The target is a YdhR family protein from Actinomycetota: MHAIMITFDLVDMSPERYARVSAELAPSFAAVPGLLTKLWLSDVDHTRRGGLYLFTDAPSADSFLASALARSVAQNPHFGDLNVQRFAVDETATALTQPGITVVPAPVTT

The starting binder is a nanobody, numbered sequentially along its chain: QVQLQESGGGLVQPGGSLRLSCAASGTSYGFLLLGWYRQAPGKERELVASIAVDGGTKYAESVEGRFTISRDNVKNTLYLQMNSLKPEDTAMYYCRDEISESWGQGTQVTVSS

The predicted pose of the binder on its target:
Amino acid sequence: MHAIMITFDLVDMSPERYARVSAELAPSFAAVPGLLTKLWLSDVDHTRRGGLYLFTDAPSADSFLASALARSVAQNPHFGDLNVQRFAVDETATALTQPGITVVPAPVTT
Amino acid sequence: QVQLQESGGGLVQPGGSLRLSCAASGTSYGFLLLGWYRQAPGKERELVASIAVDGGTKYAESVEGRFTISRDNVKNTLYLQMNSLKPEDTAMYYCRDEISESWGQGTQVTVSS
Repeated sequence: MHAIMITFDLVDMSPERYARVSAELAPSFAAVPGLLTKLWLSDVDHTRRGGLYLFTDAPSADSFLASALARSVAQNPHFGDLNVQRFAVDETATALTQPGITVVPAPVTT
Repeated sequence: QVQLQESGGGLVQPGGSLRLSCAASGTSYGFLLLGWYRQAPGKERELVASIAVDGGTKYAESVEGRFTISRDNVKNTLYLQMNSLKPEDTAMYYCRDEISESWGQGTQVTVSS
């Protein structure tokens, strides 16, 4: 499994506007090949946003980062100070905290 | 910066069809999320349909199954195919870039009963 964390500041976009845009984009992210789950992230003030993406494998994560969806987010000036971090999942240690489950999306709280 | 120009509106009979177009330009970063809105006289502007850059769509309940949103990412053109038109579909139709909140000037659709 492979994890990607993408974070950014909202530029000339309110937190409420971002929430509406996110709801409209959610089906597109849910349809990303090899994406097991996306945790939608927000800071305390709701002005730095992002996602933690869990992919089945590294090629799926690579394909997402090359996608029109990912590029449109990364190149858009309304998403400033964009940071991308990529991790291989330590599956041995992860299994110790999730016995009997391969991957289960955490409940989203807003 | 973002420029949106609608076309393809007109007068149509109930049960007829129209295809609206919106030419989008004015940015190098493309259009992540585009939408069609409509405003009937004396009513608030309402979302009709939206489409993401990857083709993901959302429709208002009142138009689902009758209207189809699509886009051409090479031409940056947004489309709305409107079938089985009803008099209540009569409105000014607007194209919007949801990220920049830019609006087009609108194109009139009139369905005469």

All structures and outcomes here are computed predictions, and none has been confirmed by experiment.

Q: The starting nanobody has no reliable placement on the target, so its contacts are unknown. What does Tyr29Arg + Glu101Tyr, in its CDR1 and CDR3 loops, do?

A: The variant is predicted to bind more weakly. It also lacks a dependable pose, so no contacts explain the difference. The starting design remains the parent.

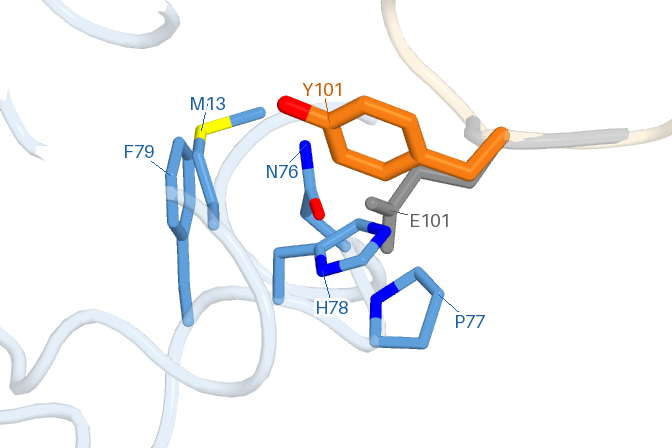
Glu101Tyr near target Met13 and Asn76 to Phe79, with the old binder overlaid on the new pose, the old side chain gray, the new one orange and target residues blue. Each close-up shows one of several predicted models, with close polar atoms joined by dashes; a bond that most other predictions lack is treated as absent in the text.

Q: Ser50, in CDR2, likewise has no assignable partner. What happens with Ser50Leu?

A: Predicted binding becomes far tighter, and this variant is the new parent. The nanobody now takes a defined position, with Leu50 against target Glu24. Leucine probably covers the hydrocarbon stretch of that glutamate better than a small, polar serine can.

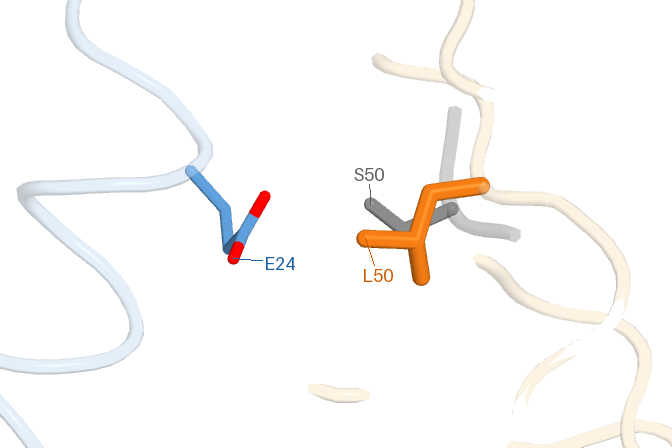
Ser50Leu beside target Glu24.

Q: Binder Tyr29 now rests on target Gln75, Asn76 and Pro77, where a helix runs into a loop. How does Tyr29Arg fare alone?

A: It is predicted to be strongly deleterious, and the pose becomes uncertain. A flat aromatic ring suits a proline surface, and flexible, charged arginine may be a poor substitute. Tyr29 stays.

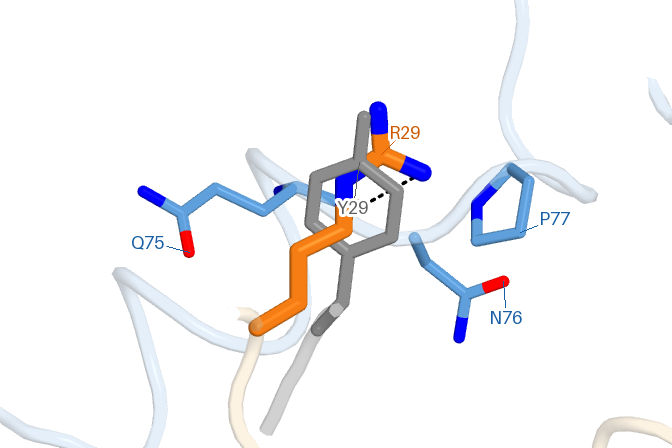
Tyr29Arg with target Gln75, Asn76 and Pro77.

Q: Leu32 in CDR1 contacts target Ser72, Val73 and Phe79, while binder Leu50 meets target Glu24. What about Leu32Val + Leu50Tyr?

A: The pair is predicted to bind far more weakly and is dropped. No clear arrangement emerges. Valine may fall short of the hydrophobic patch, or tyrosine may crowd the helix, but the two effects cannot be separated.

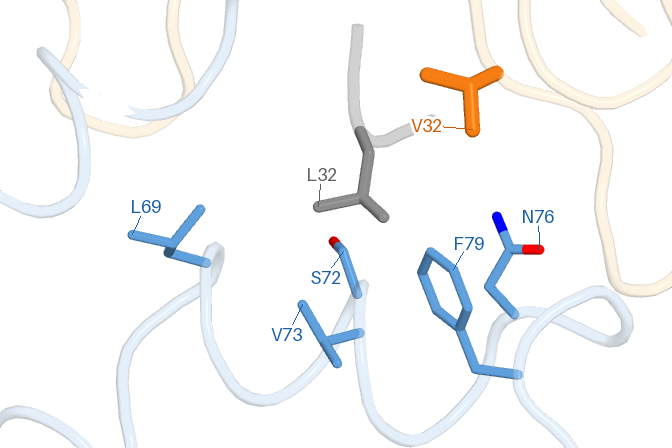
Leu32Val overlaid on the parent's pose, near target Leu69, Ser72, Val73, Asn76 and Phe79.

Q: Ser100 in CDR3 only grazes target His78. What does Ser100Lys bring?

A: Much weaker binding is predicted, so serine stays. The variant has no trustworthy placement, perhaps because a long, charged side chain is hard to accommodate beside this target loop.

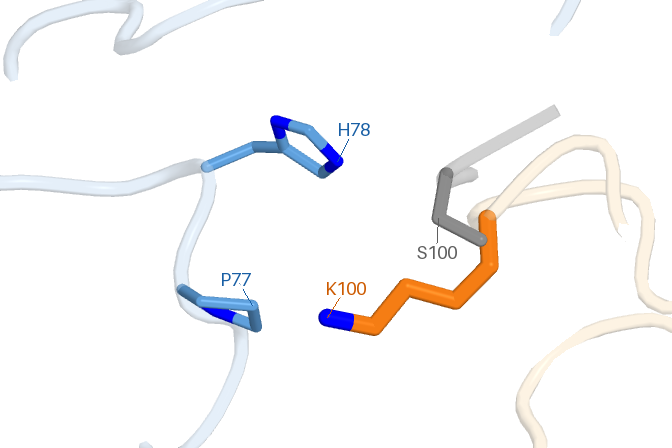
Ser100Lys near target Pro77 and His78.

Q: Back at binder Tyr29, which lies over target Gln75 to Pro77, what is the effect of Tyr29Thr?

A: This substitution is predicted to be highly deleterious and is discarded. The pose is again unresolved. Threonine offers a hydroxyl without a ring, which suggests that tyrosine's broad surface is what matters.

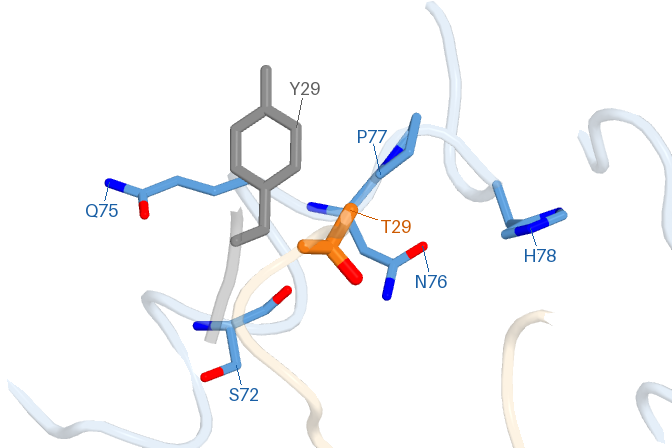
Tyr29Thr overlaid on the parent's pose, by target Ser72 and Gln75 to His78.

Q: Binder Tyr29 covers that same patch, and Glu98 in CDR3 brushes target Arg17 and Val21. How does Tyr29Trp + Glu98Gln compare with the parent?

A: It is predicted to bind much more weakly, with no settled pose, and the parent stands. Tryptophan may be too large despite being aromatic, or the lost negative charge near target Arg17 may matter.

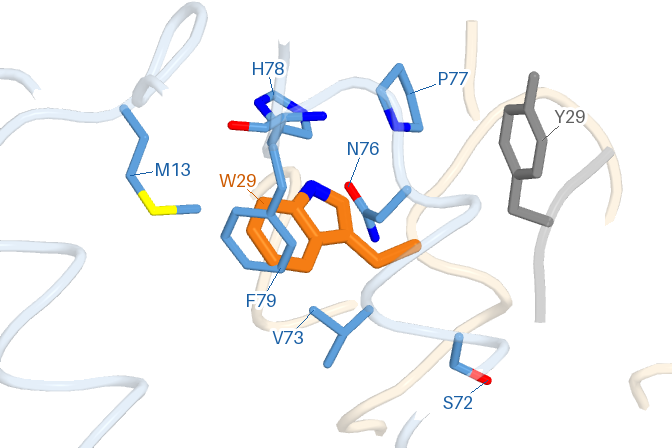
Tyr29Trp overlaid on the parent's pose, among target residues including Asn76, Pro77, His78 and Phe79.

Q: With binder Leu50 on target Glu24, and binder Glu98 at the edge of target Arg17 and Val21, what follows from Leu50Val + Glu98Leu?

A: Predicted binding is far weaker, and neither substitution is kept. The nanobody cannot be placed with confidence. Valine may lack leucine's reach, and removing an acid near an arginine could also be costly.

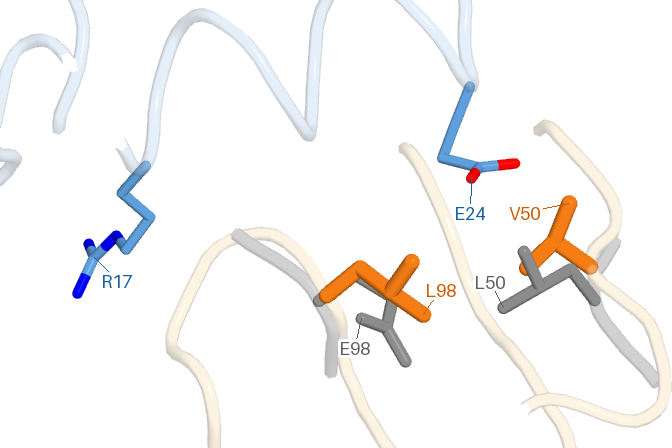
Leu50Val + Glu98Leu with target Arg17 and Glu24.

Q: Gly56 in CDR2 makes no consistent contact with the target. What does Gly56Ile do?

A: It is predicted to be beneficial and joins the parent. Ile56 lies against Pro27 and Ser28 on a target helix, and binder Leu32 picks up target Leu25. The likely gain comes from putting a side chain on surface that glycine leaves bare.

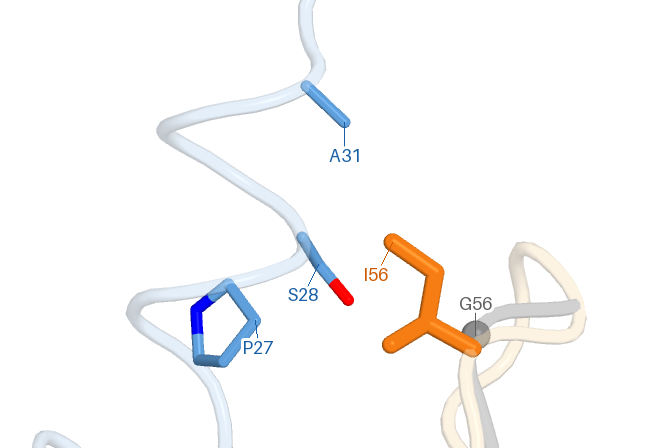
Gly56Ile near target Pro27, Ser28 and Ala31.

Q: Gly30 in CDR1 lightly touches target Ser72. How about Gly30Asp?

A: The predicted effect is neutral, and the parent keeps glycine. Asp30 only skims target Arg71, Ser72 and Gln75, apparently without pairing its charge with the arginine.

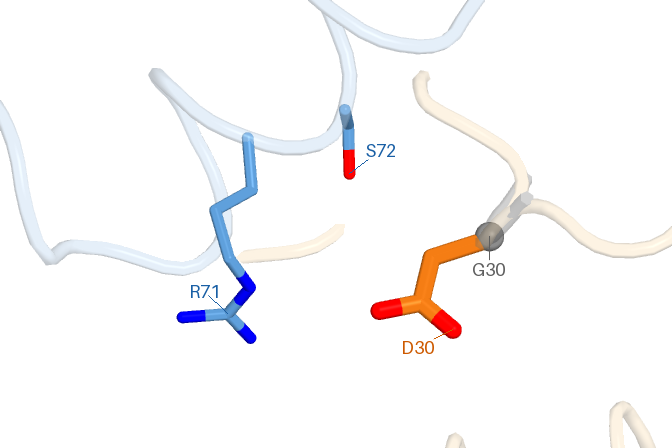
Gly30Asp beside target Arg71 and Ser72.

Q: Lys58 in CDR2 leans on target Glu24 and forms a salt bridge with it. What changes with Lys58Arg?

A: The variant is predicted to bind about as tightly as the parent and is not adopted. Arginine keeps the salt bridge without the packing, so either positive residue seems to serve.

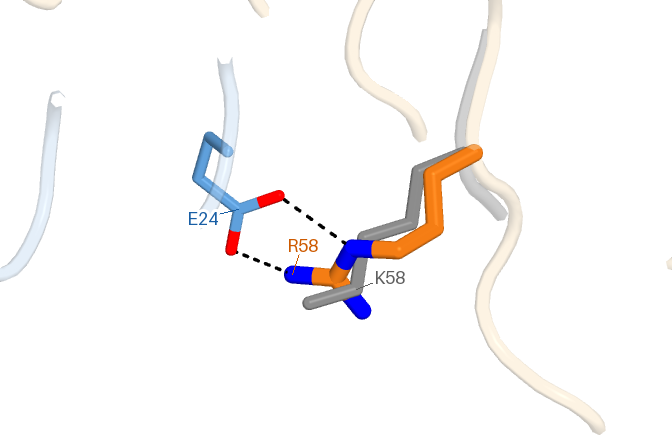
Lys58Arg beside target Glu24.

Q: Binder Lys58 pairs with target Glu24, while Arg96 in CDR3 sits close to target Arg17. What comes of Lys58Arg + Arg96Asn?

A: Tighter binding is predicted, and both substitutions are carried forward. Arg58 retains the salt bridge, and Asn96 has no regular target partner. Since Lys58Arg alone is neutral, the gain probably comes from removing the repulsion between two positive charges.

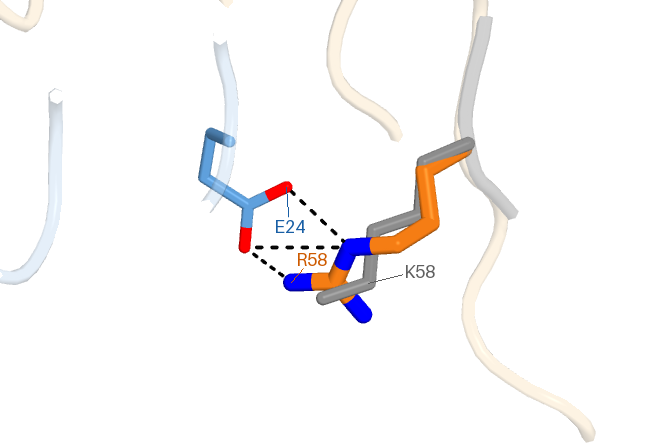
Lys58Arg, from the paired variant, with target Glu24.

Q: Binder Leu50 meets target Glu24, and Val53 in CDR2 sits on target Ala68 and Leu69. How does Leu50Phe + Val53Ser do?

A: The pair is predicted to be strongly deleterious and is set aside. No dependable pose remains. Phenylalanine may be too bulky, serine may give up useful hydrophobic contact, or both.

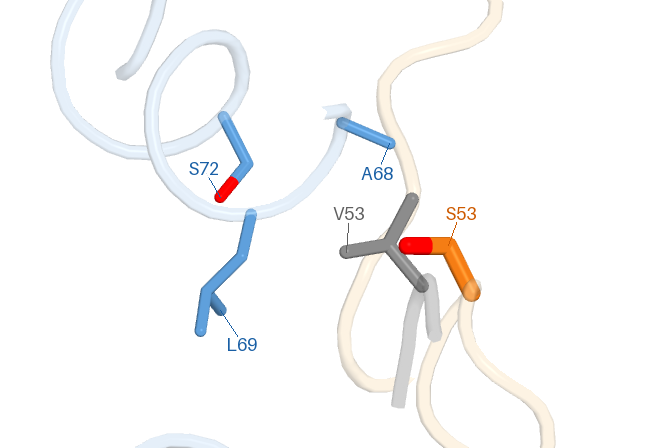
Val53Ser near target Ala68, Leu69 and Ser72.

Q: Binder Ile56 covers target Pro27 and Ser28. What is the result of Ile56Gln?

A: It is predicted to be neutral, so isoleucine stays. Gln56 still contacts target Ser28, and binder Leu32 regains target Phe79. Having a side chain at position 56 seems to matter more than its being hydrophobic.

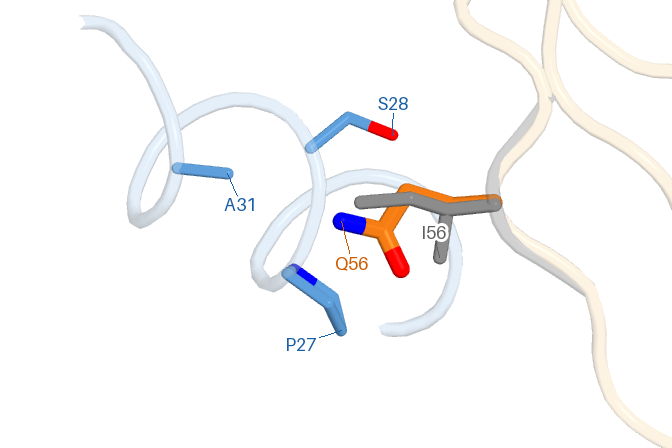
Ile56Gln near target Pro27, Ser28 and Ala31.

Q: Binder Leu32 touches target Leu25, Ser72 and Val73, and binder Val53 touches target Ala68 and Leu69. What does Leu32Met + Val53Tyr do?

A: This variant is predicted to bind far more weakly and is not kept. Met32 contacts target Leu69 and Ser72, and Tyr53 contacts target Ser28 and Leu69. Binder Glu98 gains a backbone hydrogen bond to target Arg17, but binder Ile56 loses target Ser28, and binder Ile99 loses target Val21 and His78. The new shapes may shift the whole nanobody, loosening CDR3.

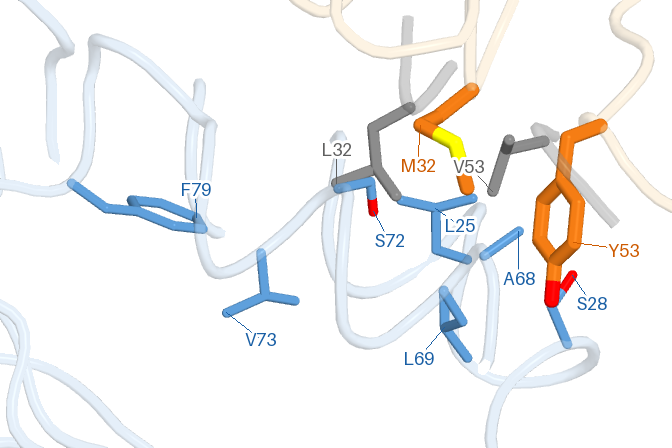
Leu32Met + Val53Tyr among target residues including Leu25, Ser28, Leu69, Ser72 and Val73.

Q: Binder Gly30 has glancing contact with target Ser72 and Gln75, and Thr57 in CDR2 has no steady partner. What about Gly30Leu + Thr57Ala?

A: The pair is predicted to bind more tightly and becomes the parent. Leu30 rests on target Ala68 and Ser72, while Ala57 remains without a stable contact. Binder Leu32 adds target Phe79 and binder Val53 adds target Ser72, although binder Ile56 loses target Ser28. Better coverage of the helix is a plausible cause, but neither substitution is tested alone.

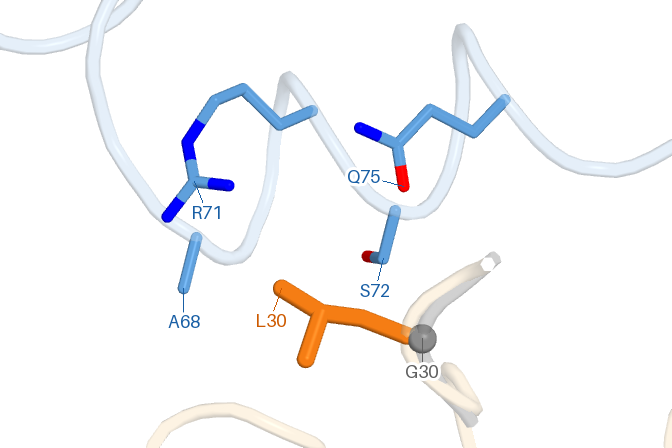
Gly30Leu with target Ala68, Arg71, Ser72 and Gln75.

Q: Binder Val53 lies on target Ala68, Leu69 and Ser72, and binder Glu101 packs against target Arg17 in a salt bridge. How does Val53Ile + Glu101Gln fare?

A: It is predicted to be deleterious, leaving the parent unchanged. Ile53 keeps the same partners, and Gln101 still touches Arg17 but cannot form the salt bridge. Binder Glu98 also loses its bridge to target Arg20, and binder Tyr29 loses target Gln75. Lost charge pairing is a likely cause, though the larger isoleucine may contribute.

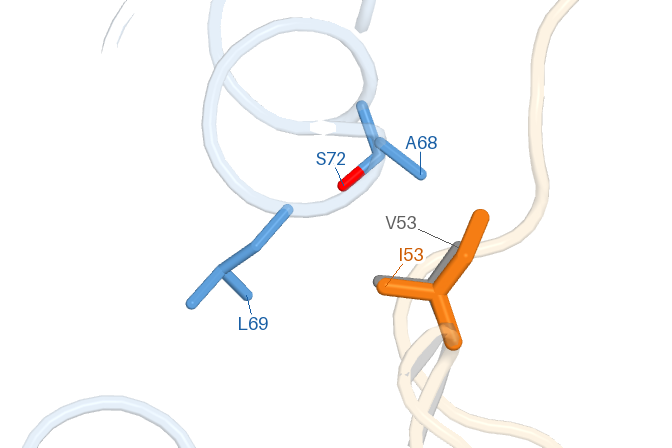
Val53Ile near target Ala68, Leu69 and Ser72.

Q: Binder Ser100 now sits against target His78. What happens with Ser100Tyr?

A: Far weaker binding is predicted, and serine is retained. Tyr100 still meets His78, but neighboring binder Ile99 loses target Phe79. That alone hardly explains so large a drop, though with the lysine result it suggests there is little room here.

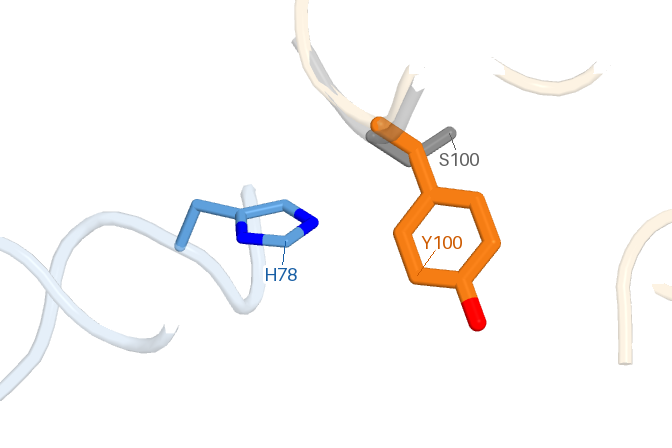
Ser100Tyr beside target His78.

The best design carries Gly30Leu + Ser50Leu + Gly56Ile + Thr57Ala + Lys58Arg + Arg96Asn. It has a confidently modelled interface and is predicted to bind far more tightly than the start.

Its sequence is: QVQLQESGGGLVQPGGSLRLSCAASGTSYLFLLLGWYRQAPGKERELVALIAVDGIARYAESVEGRFTISRDNVKNTLYLQMNSLKPEDTAMYYCNDEISESWGQGTQVTVSS

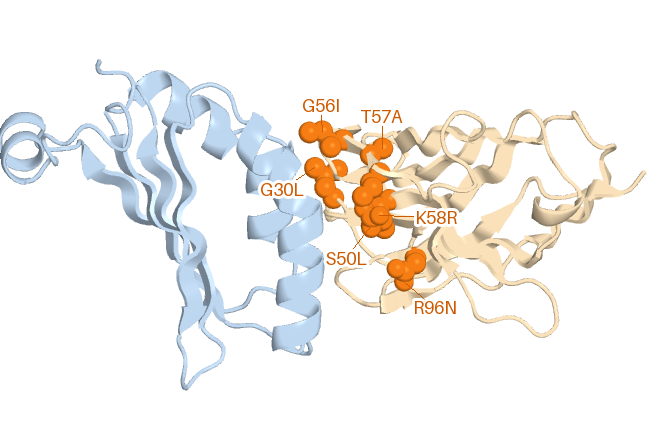
The final complex, with the target pale blue, the binder pale orange and side chains that differ from the start as orange spheres.

The predictions favor a binder that lays medium-sized aliphatic side chains across the target's helices. Binder Leu50 on target Glu24 is the clearest case, supported by Leu33 on target Val21, Glu24 and Leu25. Binder Leu30, Leu32 and Val53 cover the helix from target Ala68 to Val73, and position 56 accepts isoleucine or glutamine near target Pro27 and Ser28. Along the target loop from Pro77 to Phe79, the favored binder residues are tyrosine at 29, isoleucine at 99 and a small serine at 100.

They also favor complementary charges: acids at binder positions 98 and 101 for target Arg20 and Arg17, and lysine or arginine at 58 for target Glu24. They argue against a positive charge at 96, large side chains at 100 and replacing Tyr29. Changing Leu32, Leu50 or Val53 also looks unfavorable, although that evidence, like the evidence for the two acids, comes from paired substitutions.